Q: The target is a beta/gamma crystallin 'Greek key' domain-containing protein from the Brucella/Ochrobactrum group: MNRQLLGLSLFFIGSQMACPAVAADRLFAQATETDDELKQLFNQTGDICLHSISHDVQIVVACASMRIYGVALNERDWCYGHRDEPNAQMDWHRCDASSERFSLDKLVDVGM

The starting binder is a nanobody, numbered sequentially along its chain: EVQLVESGGGLVQAGGSLRLSCVASGITSSLLFAAWYRQPPGNERDWVATIFGSRTNYADSVKGRFTVSRDNAKNTLYLQMNSLEPEDTATYYCWDFQSFIWGQGTLVTVSS

This is the structural model for those sequences.
Amino acid sequence: MNRQLLGLSLFFIGSQMACPAVAADRLFAQATETDDELKQLFNQTGDICLHSISHDVQIVVACASMRIYGVALNERDWCYGHRDEPNAQMDWHRCDASSERFSLDKLVDVGM
Amino acid sequence: EVQLVESGGGLVQAGGSLRLSCVASGITSSLLFAAWYRQPPGNERDWVATIFGSRTNYADSVKGRFTVSRDNAKNTLYLQMNSLEPEDTATYYCWDFQSFIWGQGTLVTVSS
């Protein structure tokens, strides 16, 4: 059996199997934004998203972006709000069992 | 399954008050990021008020008269409407950011 064929098979298997398992733990592990930069982006996109019912593409993008920044912050152990706390006391905190979290299961609402 | 149900609408004289409620059932959303919208008869849906964690924002037309709040224990969003005007006549909807769900609406009629 030619060693080149074995080497080629290993490279091909390695390439196909090199797909990182990043999705299991962290989607944004290599992102370079600081925690404060992500919080600012979350607030900016949230202000656009939550103050309009327009179907303009920029509003849809703002709402989707807010979720993405929220998940990125959740991956860094930052959560916003607890189910059981008064709104006036809410801020970014280290995540715990009662913290609210964001999801990417649905990024846009196309059913309007 | 998440559902939002608005209630508290009705007929009120100008200068009167109403409190609207939006109850989230299915308890997959805490209403930390949510808004009230209204649709006047024959018109498009307009933004009214937003709760964004510890922040609240209002449309200029309702600022100082309306107050949005959340009762986390009841998973309920409120809209307190004071000094009502005939121009406030509309169907009022709540919207939850996390679930993308709209309520079915509650009608407010303000007579002069």

A: All structures and binding changes here are computed predictions, not measurements.

Q: Would you expect the binder mutations p.Thr50Gly and p.Gln98Tyr to destabilise the complex?

A: Yes, it is likely much less stable, so the starting sequence remains the working design. Binder Thr50 originally touches target Leu50 and hydrogen-bonds to its backbone, while binder Gln98 bonds with target Arg67 and Arg101 and rests against Phe102. The mutant cannot be placed reliably on the target, and neither mutation can be blamed individually.

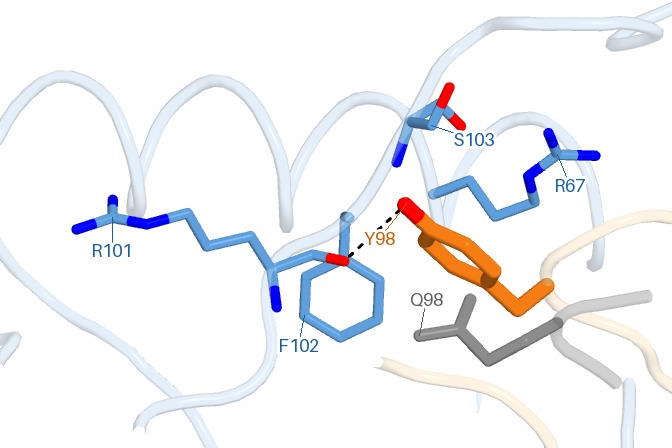
Binder p.Gln98Tyr is shown with the old side chain gray, the new one orange, and target residues including Arg67, Arg101 and Phe102 blue. Each close-up shows one of several predicted models, with close polar atoms joined by dashes; the text goes by what most predictions agree on, which may be fewer bonds.

Q: Do p.Phe52Ser and p.Gly53Ala reduce the binder's affinity?

A: Yes, predicted affinity falls sharply, and both are dropped. In CDR2, binder Phe52 lies against target Phe42, Asn43, Gly46, Leu50 and Met66, and the backbone of binder Gly53 bonds to target Asn87. No dependable arrangement emerges for the mutant. Serine may leave that largely hydrophobic patch uncovered, and alanine may restrict the loop.

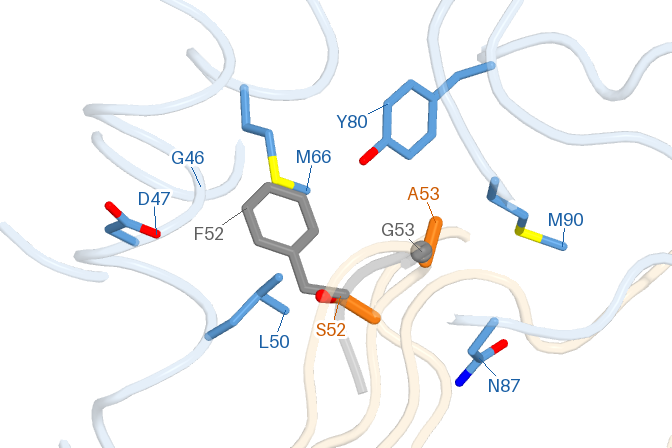
Binder p.Phe52Ser and p.Gly53Ala appear with target Gly46, Leu50, Met66 and Asn87.

Q: If the working design acquires p.Arg55Pro and p.Phe97Trp, which way does binding move?

A: Downward, most likely, so neither is kept. Proline gives up binder Arg55's salt bridge to target Asp47. At binder position 97, tryptophan retains target Met66, Arg67 and Phe102 but loses Cys49 and Cys63. The lost charge pair or a stiffer CDR2 could be responsible, though this design cannot separate the mutations.

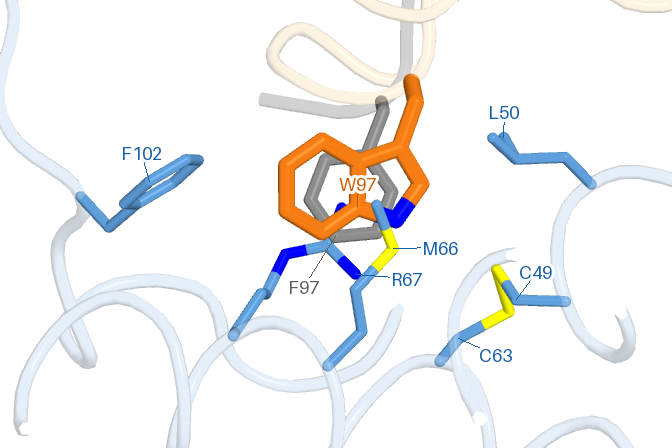
Binder p.Phe97Trp is shown among target Cys49, Leu50, Cys63, Met66, Arg67 and Phe102.

Q: After p.Leu32Met, how well does the nanobody bind?

A: Probably better than before, and Met32 joins the working design. Leucine at this CDR1 position touches target Gly81, Met90 and Glu100. Methionine keeps those and also reaches Tyr80 and His82. Its longer, unbranched chain may follow this surface more easily, although binder Phe97 loses touch with target Leu50 and Phe102.

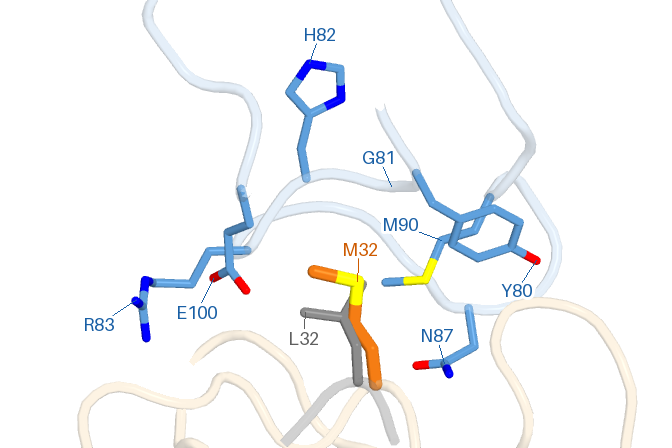
Binder p.Leu32Met appears with target Tyr80, Gly81, His82, Met90 and Glu100.

Q: Would p.Phe52Ser with p.Arg55Lys be worth keeping?

A: No, predicted binding declines steeply. Lysine preserves the salt bridge to target Asp47, but serine only grazes target Leu50, where phenylalanine covers a broad helical patch. Binder Trp47 also loses its bond to that leucine's backbone. Both designs containing Ser52 fare poorly, which suggests the ring matters, though neither tests its removal alone.

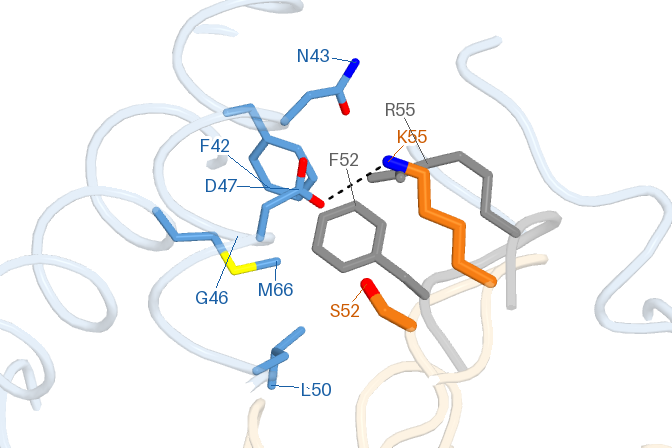
Binder p.Phe52Ser and p.Arg55Lys are shown with target Phe42, Asp47, Leu50 and Met66.

Q: Would you expect p.Gln98Met to destabilise the complex?

A: No, stability likely stays about the same, and the working design keeps glutamine. Either side chain at this CDR3 position leans on target Phe102. The backbone hydrogen bond to target Arg67 disappears with methionine, so it may contribute little or be compensated.

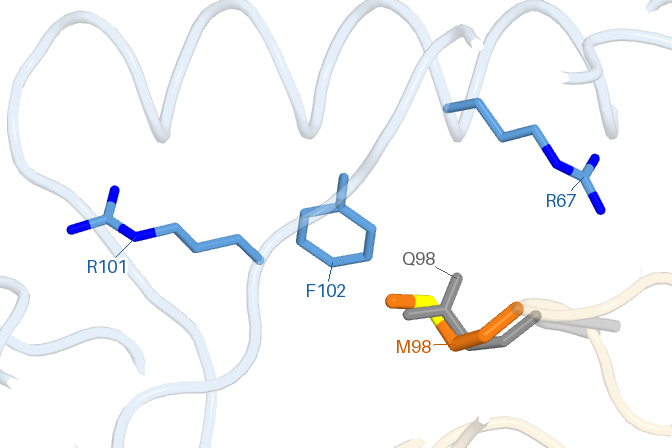
Binder p.Gln98Met appears beside target Arg67, Arg101 and Phe102.

Q: Do p.Ser30Pro and p.Phe100Asp reduce affinity for the target?

A: No, they are predicted to raise it, and both are carried forward. Binder Ser30 touches target Arg83 and bonds to Glu100, whereas proline finds no lasting partner here. Binder Phe100 spreads across target Arg67 and Lys106 through Asp109, while aspartate touches only Lys106. These shrinking contacts do not explain the gain. Proline may steady CDR1, or a negative charge may suit the nearby basic residues, but neither mutation is isolated.

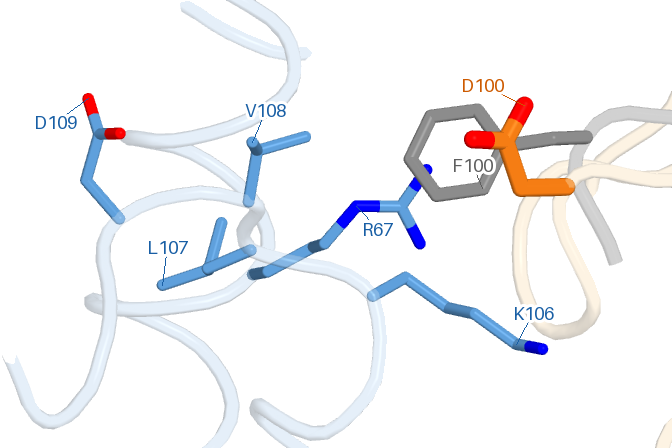
Binder p.Phe100Asp is shown with target Arg67, Lys106, Leu107, Val108 and Asp109.

Q: Suppose the working design acquires p.Ile51Phe. Where does binding go?

A: Most likely down, so isoleucine stays. Binder Ile51 rests against target Asn87, while phenylalanine meets Met90 instead. Hydrogen bonds from binder Gly53 to target Asn87 and from binder Arg70 to target Glu85 also vanish. The bulkier ring plausibly disturbs the fit along this target loop.

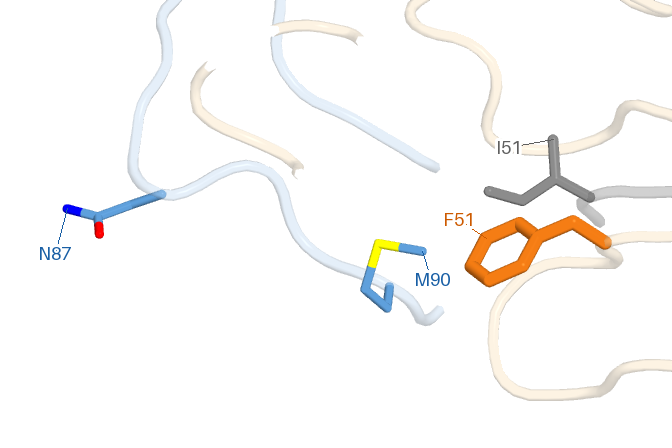
Binder p.Ile51Phe appears with target Asn87 and Met90.

Q: How well does the nanobody bind after p.Met32Leu and p.Ser99Thr?

A: Probably about as well as before, so the working design is unchanged. Leucine keeps target Met90 and trades Glu100 for Tyr80 and Gly81. Binder Ser99 only brushes target Lys106, whereas threonine bonds to it through its own backbone. That bond might offset the loss of methionine, or methionine's advantage may be smaller in this background.

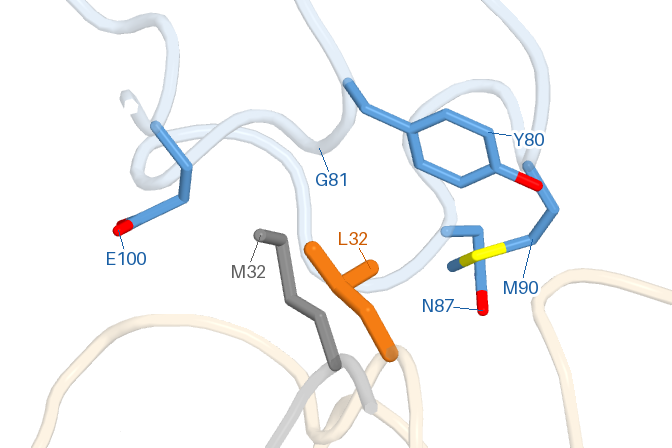
Binder p.Met32Leu is shown with target Tyr80, Gly81, Met90 and Glu100.

Q: If p.Ala35Asn were adopted, would it be worth keeping for binding?

A: Not especially; predicted binding barely changes, and alanine stays. Binder Ala35 hardly reaches target Leu50, while asparagine sits against it and bonds to its backbone. Meanwhile, binder Tyr37, Trp95 and Phe97 lose packing against target Ser52, Cys49 and Phe102, respectively, which may cancel the benefit.

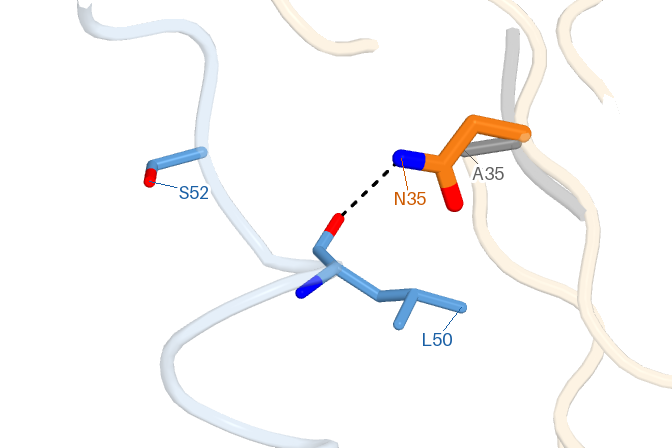
Binder p.Ala35Asn appears beside target Leu50 and Ser52.

Q: Would you expect p.Gly53Ser to destabilise the complex?

A: Yes, it is likely destabilised, so glycine is retained. Serine forms hydrogen bonds to target Tyr80 and the Met90 backbone, but glycine's bond to Asn87 is gone. Binder Ile51 and Ser54 also lose their packing against target Asn87 and Ala88. Glycine may permit a loop shape that is worth more than the new bonds.

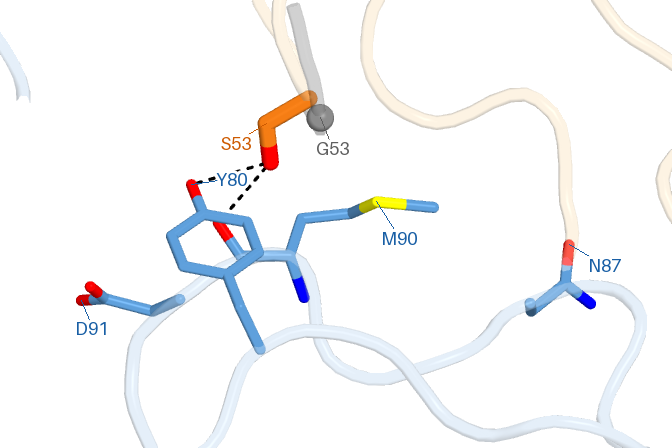
Binder p.Gly53Ser is shown with target Tyr80, Asn87 and Met90.

Q: Do p.Phe52Trp and p.Arg55Tyr lower affinity?

A: Yes, modelled affinity drops, and the pair is set aside. Tryptophan covers the same patch as binder Phe52 and extends to target Asn43 and Asp47. Tyrosine forfeits the salt bridge to Asp47 and merely skims target His51. As in the Pro55 design, losing the positive charge accompanies a decline, though the larger ring could also contribute.

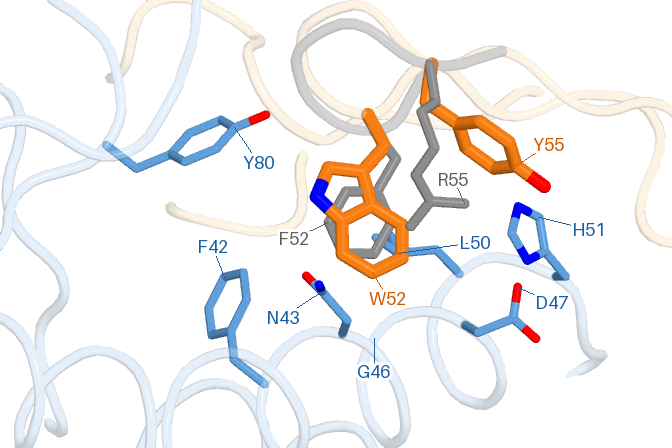
Binder p.Phe52Trp and p.Arg55Tyr appear with target Phe42, Asn43, Asp47, Leu50 and His51.

Q: With p.Asn57Asp and p.Gln98Met added to the working design, which direction does binding take?

A: Upward, most likely, and both are kept. Aspartate, like asparagine, touches and hydrogen-bonds to target His51, and methionine, like glutamine, lies against target Phe102. Binder Pro30 gains contact with target Arg83 and Met90. Since Met98 alone is neutral in an earlier background, Asp57 or the combination may be responsible, perhaps because a carboxylate is a stronger partner for histidine.

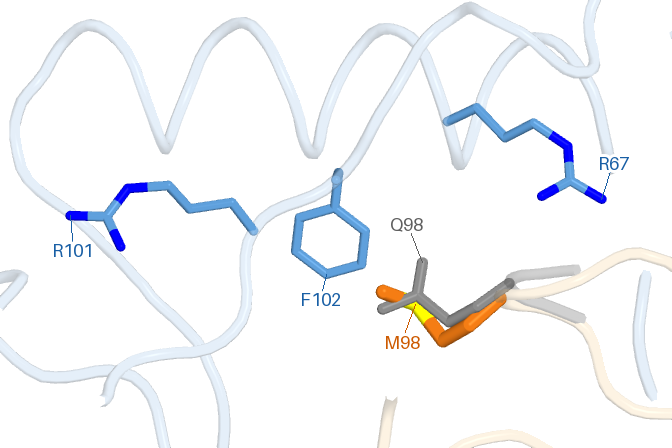
Binder p.Gln98Met is shown with target Arg67, Arg101 and Phe102.

Q: After p.Met32Ala and p.Gly53Asn, how well does it bind?

A: Probably far less well, so neither is adopted. Alanine keeps methionine's contact with target Tyr80 but loses Met90 and Glu100. Asparagine, like serine before it, bonds to target Tyr80 in place of Asn87. Reduced packing and a disturbed CDR2 may both contribute, and a new salt bridge from binder Asp100 to target Arg67 does not rescue the design.

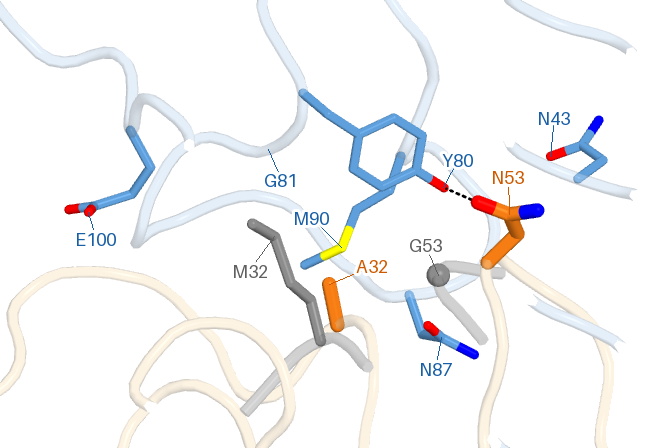
Binder p.Met32Ala and p.Gly53Asn appear with target Tyr80, Asn87, Met90 and Glu100.

Q: Would p.Phe33Ser with p.Asp57Tyr be worth adopting?

A: No, binding is expected to decline greatly. Binder Phe33 nestles among target Phe42, Met66, Tyr80 and Phe102, and binder Asp57 bonds to target His51. The mutant's position is too uncertain to describe its contacts. Serine may leave a hydrophobic gap and tyrosine may crowd the histidine, but their shares are unknown.

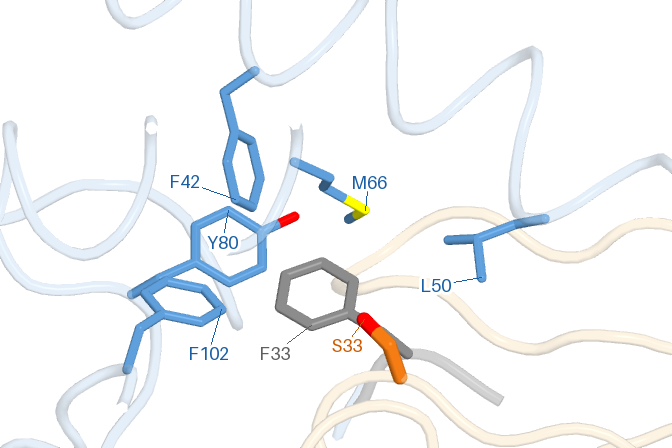
Binder p.Phe33Ser is shown among target Phe42, Leu50, Met66, Tyr80 and Phe102.

Q: Would you expect p.Phe97Trp alone to destabilise the complex?

A: No, stability is likely about the same, and phenylalanine stays. Both rings touch target Met66, Arg67 and Phe102, and the backbone bond to Arg67 persists. Tryptophan exchanges target Cys49 for Phe42 and bonds to the Cys63 backbone. This tolerance points to Pro55 as the likelier problem in the earlier pair, although the background differs.

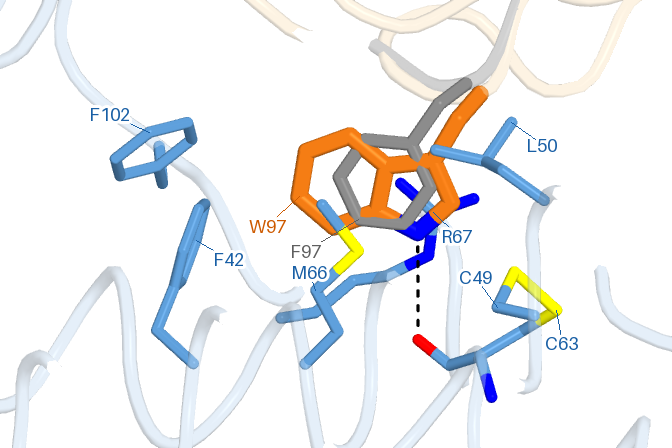
Binder p.Phe97Trp appears with target Phe42, Cys49, Cys63, Met66, Arg67 and Phe102.

Q: Which design is best overall?

A: The one carrying p.Ser30Pro, p.Leu32Met, p.Asn57Asp, p.Gln98Met and p.Phe100Asp. It is predicted to bind far better than the start, with a confidently modelled interface. Its sequence is: EVQLVESGGGLVQAGGSLRLSCVASGITSPLMFAAWYRQPPGNERDWVATIFGSRTDYADSVKGRFTVSRDNAKNTLYLQMNSLEPEDTATYYCWDFMSDIWGQGTLVTVSS

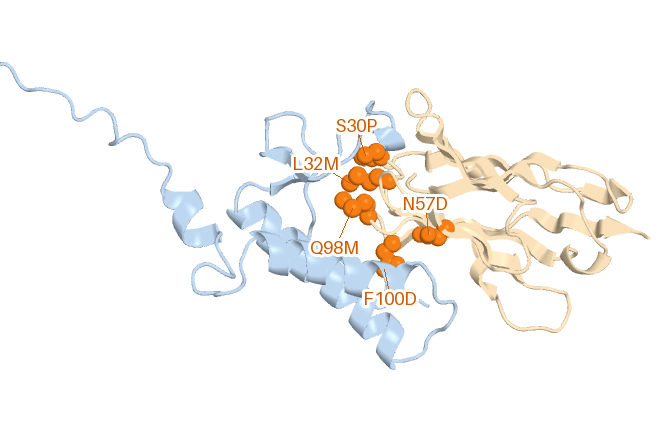
The whole final complex shows the target in pale blue and the binder in pale orange, with side chains that differ from the start as orange spheres.

Q: What does this target want from a binder?

A: The predictions favor an aromatic core at binder positions 33, 52 and 97, covering the target surface formed by Phe42, Leu50, Met66 and Phe102. Phenylalanine suits each, and position 97 also accepts tryptophan. Binder Trp47 and Thr50 bond to the target Leu50 backbone. Around this core, the favored binder has Ile51 and Gly53 against target Asn87, a positive residue at 55 facing target Asp47, and a long hydrophobic side chain at 32 against target Met90.

Binder Asp57, facing target His51, is favored together with binder Met98, and binder Pro30 and Asp100 are likewise supported as a pair. The predictions argue against adding a side chain at binder position 53 or a ring at 51. Paired mutations also caution against small residues at 32, 33, 50 or 52, and against removing the charge at 55. Extra hydrogen bonds bring no predicted gain here when neighboring contacts are lost in exchange.